The target was cytokinin riboside 5'-monophosphate phosphoribohydrolase from Enterococcus.

Target sequence: MRIAVYCGAHMGSDPAYQAAAKDLGHWIVQHNYELVYGGSKLGLMGVIADSVLSAGGSVIGIIPEFLRVQERVHTGLTRLITVNDLDERKKAMMAYADVCLALPGGVGTLEEITEAFSWARVGQNNNPCIFFDVNEYYFPLQHFFDQMVEQAFLSKEDRERVLFSNSLAEIDKFIHTKK

Starting binder: SLSEELEALRRRLDDKAEEVYAARNYYEEKKSGPDGEAGARAPKARFTEALRELNELIQETMRLKALQ

Backbone model:
Amino acid sequence: MRIAVYCGAHMGSDPAYQAAAKDLGHWIVQHNYELVYGGSKLGLMGVIADSVLSAGGSVIGIIPEFLRVQERVHTGLTRLITVNDLDERKKAMMAYADVCLALPGGVGTLEEITEAFSWARVGQNNNPCIFFDVNEYYFPLQHFFDQMVEQAFLSKEDRERVLFSNSLAEIDKFIHTKK
Amino acid sequence: SLSEELEALRRRLDDKAEEVYAARNYYEEKKSGPDGEAGARAPKARFTEALRELNELIQETMRLKALQ
């Protein structure tokens, strides 16, 4: 199983974000999963990639050719997939993976995971979508998604396609649930 | 079956990704060589074609996953 992880080139303000990225990397290796990610060595992207590699796991990076220098491509990856542009990176990450998961991050991270979710709503992405809710970082967004359901902008069925959780055990159960 | 087709297509994705990476590295080697960009023209064309082929496999993979 391949886990696509979206996160940024920054560490964030709370040491818990780095700790969660390390724990996620160890969880990936413990289950014989593979990491699929944006290919950078910076920030939380570097933290999770190094966590998986140091534990003997596989890391697949996906990067547009024209951004290799700017995004500080990680040199120790198991596999590096070169694509033409940012839209191809997003599609490739969904195509190569079985799961789409967001660590705490900024607007780019949010754009990536919500696109995966939006594609799932229209039947174009069958991957489970997860927000890894470290220290309630995603609680305001979870509340807003529930408000979308209350205001009839999001169906209850579609809302249940995405999980907000701080528990890797709950996340593991969610990605294996087949009704 | 769709499951078997998807698995085969993912193997083709992995193989094409290695081909793209090798073609990219060869293009960069020739570009840095004595003839510069002129000496890298055929390697660049091969790299560009390999990228196009990879994108086609990505699109097909997404189509097949949507059927599950």

Every structure and outcome described here was predicted, and none was measured.

## Met62Glu

Met62, in the binder's second helix, lay against the target's Met94, Ala95 and Trp119. When it was swapped for glutamate, predicted affinity decreased sharply. The variant could not be placed reliably on the target, probably because burying a charge among these nonpolar residues was too costly.

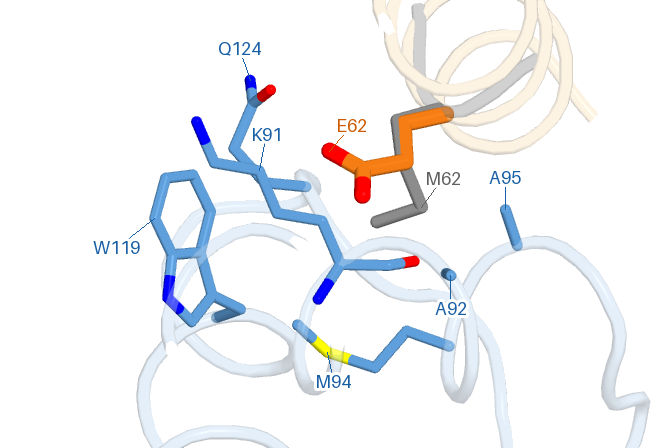
Met62Glu, with the old side chain in gray, the new one in orange and target residues, including Met94, Ala95 and Trp119, in blue. The close-ups each come from a single predicted structure, whose polar contacts are dashed; the description keeps to bonds found in a majority of the models.

## Gln59Tyr

Tyrosine replaced the binder's Gln59, a second-helix residue that only grazed target Lys91. The variant scored below the parent. The ring did settle against Lys91, so the contacts left the decline unexplained.

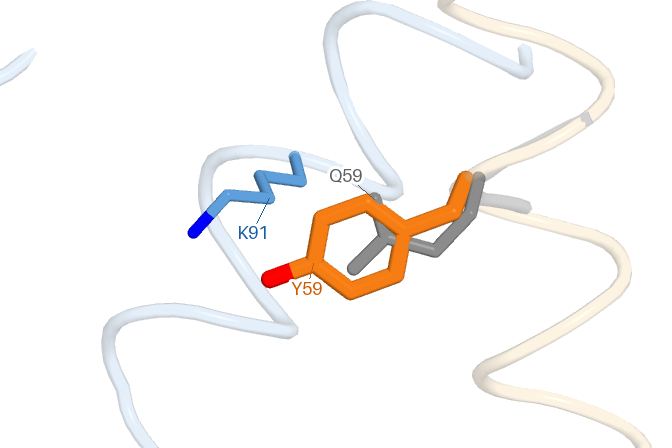
Gln59Tyr beside target Lys91.

## Phe47Tyr

Phe47, in the binder's second helix, rested on target Glu65. Adding a hydroxyl by swapping it for tyrosine was predicted to diminish binding. Tyr47 formed a hydrogen bond to Glu65, but neither it nor binder Arg24 packed against that residue any longer. The bond may have been worth less than the packing it replaced.

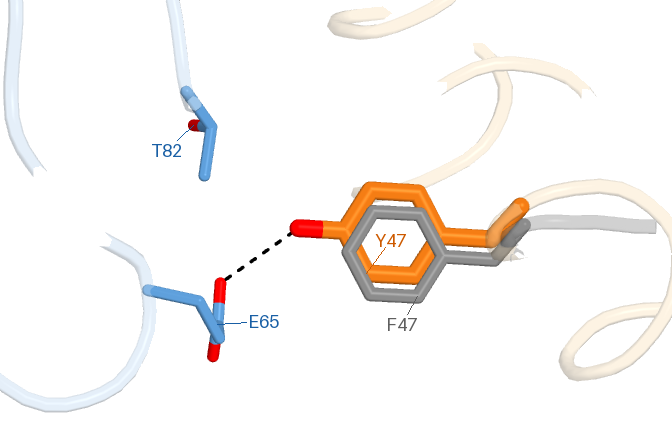
Phe47Tyr with target Glu65 and Thr82.

## Met62Phe

This swap put phenylalanine where binder Met62 met the target's Met94, Ala95 and Trp119. The modelled interface deteriorated, and no dependable bound arrangement emerged. Hydrophobicity alone was apparently insufficient, since a rigid ring might not fit where a flexible chain did.

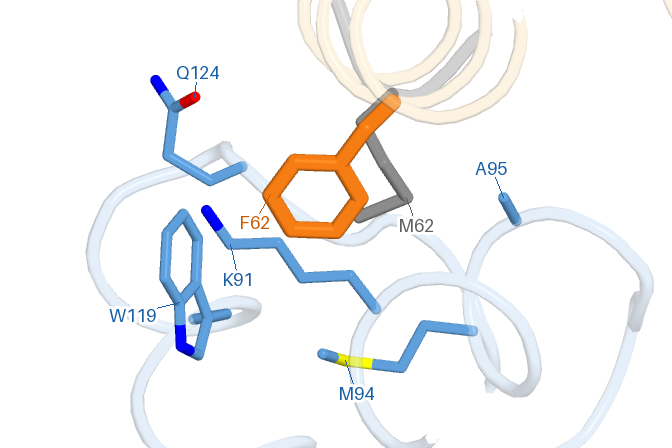
Met62Phe near target Met94, Ala95 and Trp119.

## Arg10Glu

In the binder's first helix, Arg10 formed a salt bridge with target Asp98 and a hydrogen bond to the backbone of target Ala97. Reversing its charge with glutamate was expected to reduce affinity. Glu10 found no lasting partner. Binder Lys65 gained a hydrogen bond to the target's Ala95 backbone but lost one to Asn127, and binder Gln68 lost its bond to target Asn126. An acid near Asp98 may have been repelled.

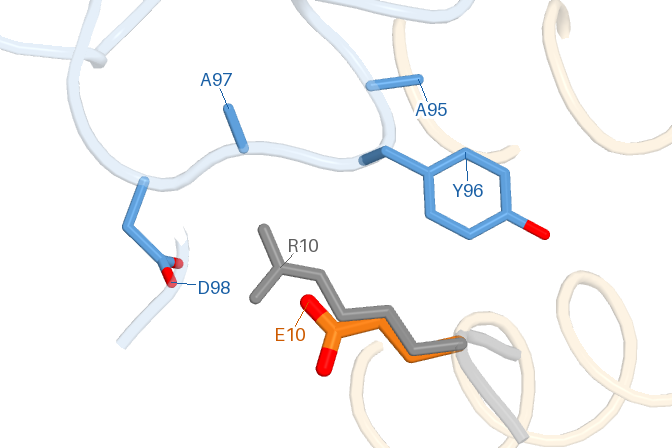
Arg10Glu with target Ala97 and Asp98.

## Glu28Lys

Glu28, in the binder's first helix, sat near another acid, target Glu65. With lysine in its place, predicted affinity was essentially unchanged, and the parent was retained. Lys28 made a salt bridge with Glu65, but such pairs often gain little when water competes for both charges, as it may have here.

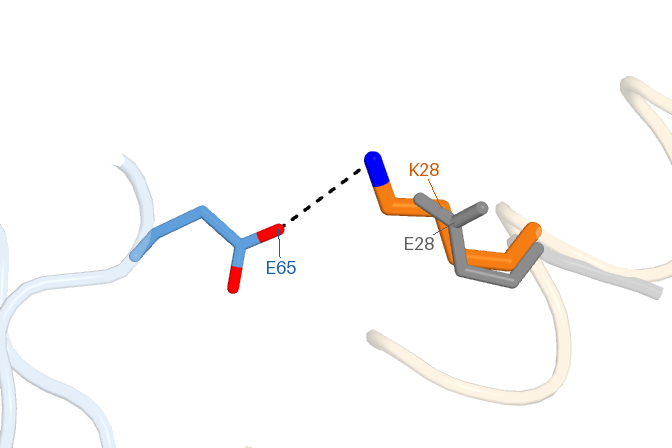
Glu28Lys beside target Glu65.

## Ala17Leu

Leucine replaced Ala17, which touched target Ile81 from the binder's first helix. The variant scored far below the parent and had no well-defined binding position. The likeliest reading was that the surfaces approached too closely here to admit a large side chain.

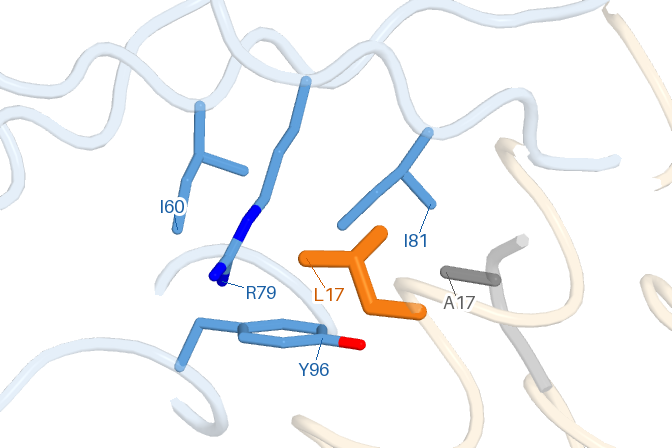
Ala17Leu among target Ile60, Arg79, Ile81 and Tyr96.

## Tyr21Glu

One turn along the same binder helix, Tyr21 leaned on target Leu80. Swapping it for glutamate increased predicted affinity, and this variant became the parent. Glu21 formed a salt bridge with target Arg68 and a hydrogen bond to target Thr82. A carboxylate probably suited these polar neighbors, particularly as Arg68 also lay near the binder's positive Arg24.

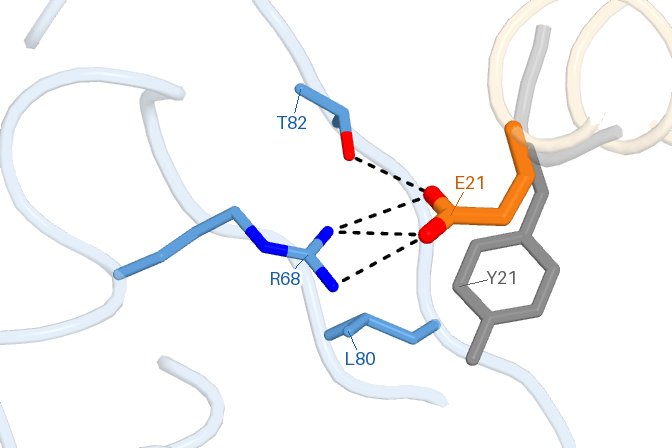
Tyr21Glu with target Arg68, Leu80 and Thr82.

## Leu54Gln

Leu54, in the binder's second helix, made only glancing contact with target Ile81, Thr82 and Val83. With glutamine there, the modelled interface improved, and the swap was carried forward. Gln54 hydrogen-bonded to the backbone of Thr82, although binder Leu51 lost its contact with that residue. The amide seemed to satisfy a backbone group on the target strand, which leucine could not do.

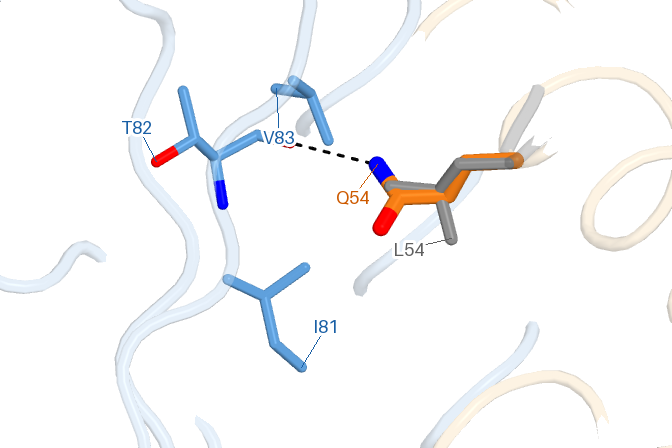
Leu54Gln alongside target Ile81, Thr82 and Val83.

## Met62Leu

In the new parent, binder Met62 contacted target Met94, Ala95 and Asn125. A leucine variant scored about level with the parent and was not adopted. Leu62 lay against target Lys91, Met94 and Ala95. Taken with the glutamate and phenylalanine results, this suggested a preference for a medium-sized, nonaromatic hydrophobic residue.

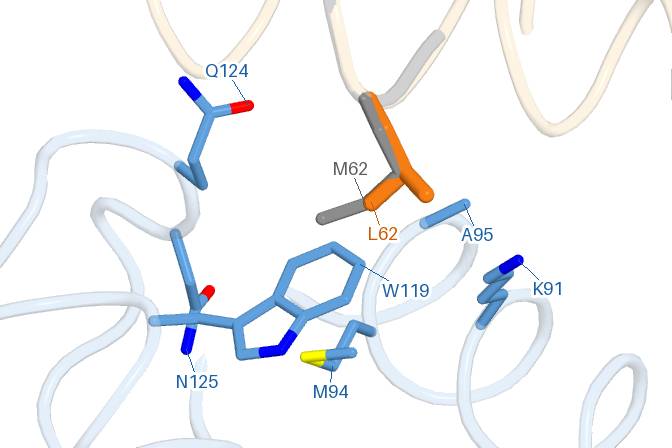
Met62Leu near target Lys91, Met94, Ala95 and Asn125.

## Arg10Met

Binder Arg10 still bonded to target Ala97 and Asp98, but also lay near the like charge of target Arg2. Swapping it for methionine was predicted to boost binding, and the variant became the parent.

Met10 packed against target Tyr96. Binder Lys65 gained a hydrogen bond to the target's Ala95 backbone, and the backbone of binder Ala66 gained one to target Asn126. In exchange, binder Leu13 lost its backbone bond to Tyr96, while binder Asp14 and Lys65 stopped packing against target Arg79 and Asn126, respectively. Glutamate had also removed the arginine's bonds, so the difference plausibly lay in methionine covering the aromatic ring without a charge to repel either Arg2 or Asp98.

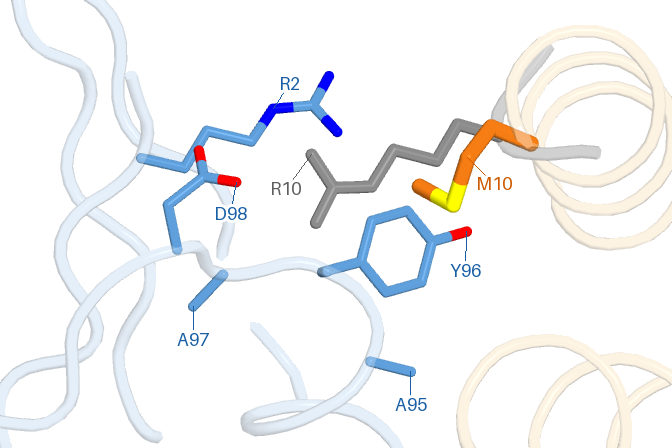
Arg10Met with target Arg2, Tyr96, Ala97 and Asp98.

## Asn55Lys

Lysine replaced Asn55, which rested against target Glu88 from the binder's second helix. Predicted affinity decreased. Lys55 touched Glu88 but formed no salt bridge despite the opposite charges, and the contacts offered no clear cause for the loss.

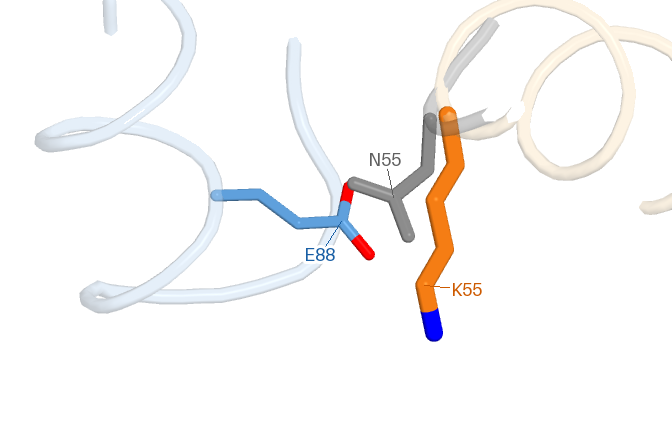
Asn55Lys beside target Glu88.

## Ala17Asp

Binder Ala17, in contact with target Ile81, was swapped for aspartate. This was expected to reduce affinity, even though Asp17 kept that contact and added a salt bridge with target Arg79 and a hydrogen bond to target Tyr96. As with leucine, crowding was a plausible cause, perhaps joined here by the cost of stripping water from a charge.

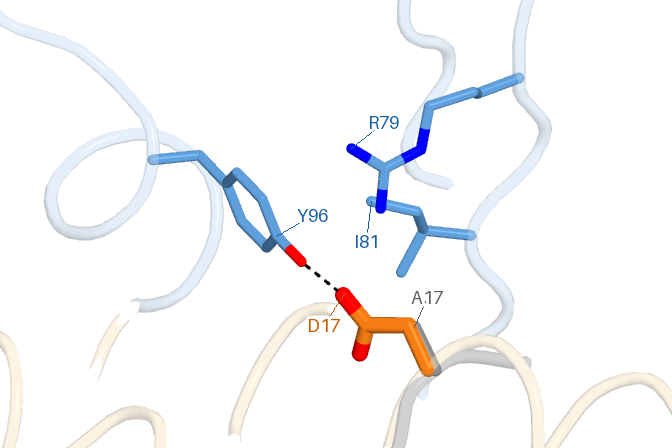
Ala17Asp among target Arg79, Ile81 and Tyr96.

## Thr61Val

Thr61, in the binder's second helix, sat against target Ala95. Swapping it for valine left predicted affinity about the same, so threonine stayed. The similarly shaped Val61 made the same contact, implying that the hydroxyl mattered little.

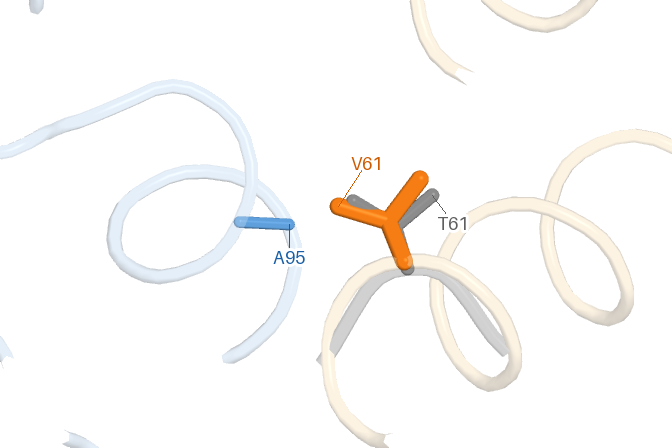
Thr61Val beside target Ala95.

## Ile58Leu

Ile58, which met target Lys91 and Ala92 from the binder's second helix, was replaced by its isomer leucine. The modelled interface held steady, and the swap was not kept. Leu58 preserved both contacts. Binder Glu21 gained a hydrogen bond to the target's Thr82 backbone, while binder Asn55 bonded to Lys91 and binder Gln59 packed against it. These additions apparently brought no net benefit.

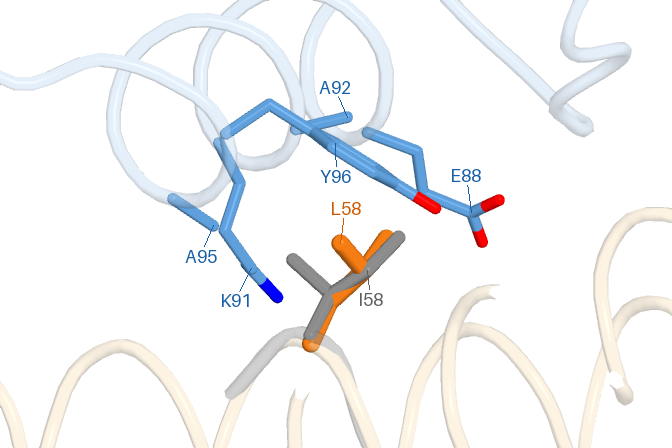
Ile58Leu with target Lys91 and Ala92.

## Glu28Met

Methionine replaced binder Glu28, removing the negative charge near target Glu65. The variant scored on a par with the parent, which was retained. Met28 merely brushed target Glu65 and Val69. With acidic, basic and neutral residues faring alike, this position probably contributed little.

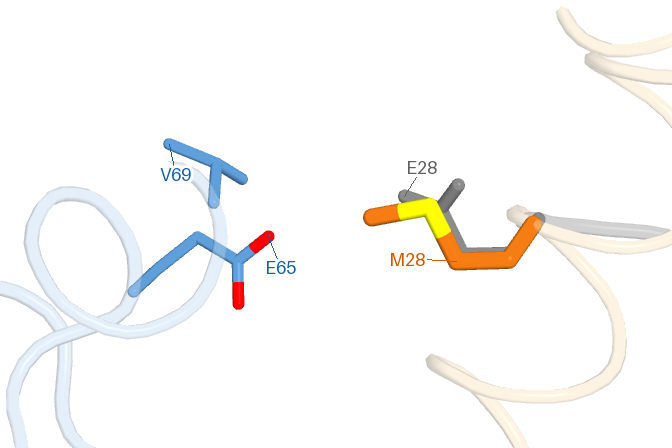
Glu28Met near target Glu65 and Val69.

## Lys65Phe

Near the end of the binder's second helix, Lys65 hydrogen-bonded to the target backbone at Met94, Ala95 and Ala97, lay against Ala95, and bonded through its own backbone to target Asn126. Swapping it for phenylalanine was predicted to diminish binding greatly. Phe65 kept only the packing against Ala95, and binder Ala66 lost its contacts with target Gln124 and Asn126. The lysine's ammonium group had probably capped the carbonyls at the end of a target helix, a role the ring could not fill.

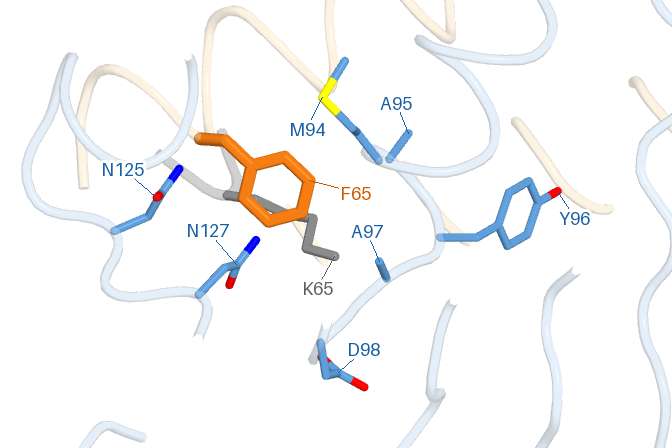
Lys65Phe with target Met94, Ala95 and Ala97.

## The resulting design

The best design, Arg10Met/Tyr21Glu/Leu54Gln, scored far above the starting binder, and its interface was predicted with confidence.

Final sequence: SLSEELEALMRRLDDKAEEVEAARNYYEEKKSGPDGEAGARAPKARFTEALREQNELIQETMRLKALQ

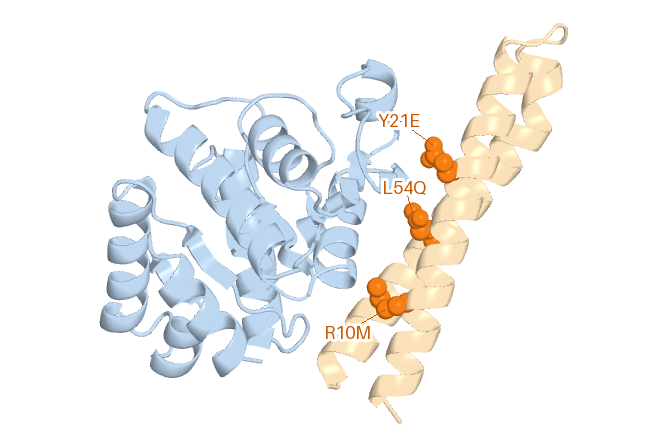
The final complex, with the target in pale blue, the binder in pale orange and the side chains of Arg10Met/Tyr21Glu/Leu54Gln as orange spheres.

On the binder's first helix, the predictions favored an uncharged, hydrophobic side chain at position 10 against target Tyr96, a small one at 17 against target Ile81, and an acid at 21 for target Arg68 and Thr82. On the second, they favored phenylalanine over tyrosine at 47, an amide at 54 for the target's Thr82 backbone, methionine or leucine at 62 against target Met94 and Ala95, and lysine at 65 to bond to the nearby target backbone. Binder positions 58 and 61 accepted similar side chains, and 28 was indifferent to charge.

The predictions most strongly disfavored bulk at binder position 17, an acid at 62 and an aromatic ring in place of the hydrogen-bond donor at 65. They also went against acids at 10 and 17, lysine at 55, and aromatic rings at 59 and 62. An added salt bridge or hydrogen bond did not by itself increase predicted affinity; the side chain apparently also had to suit the space and polarity of its site.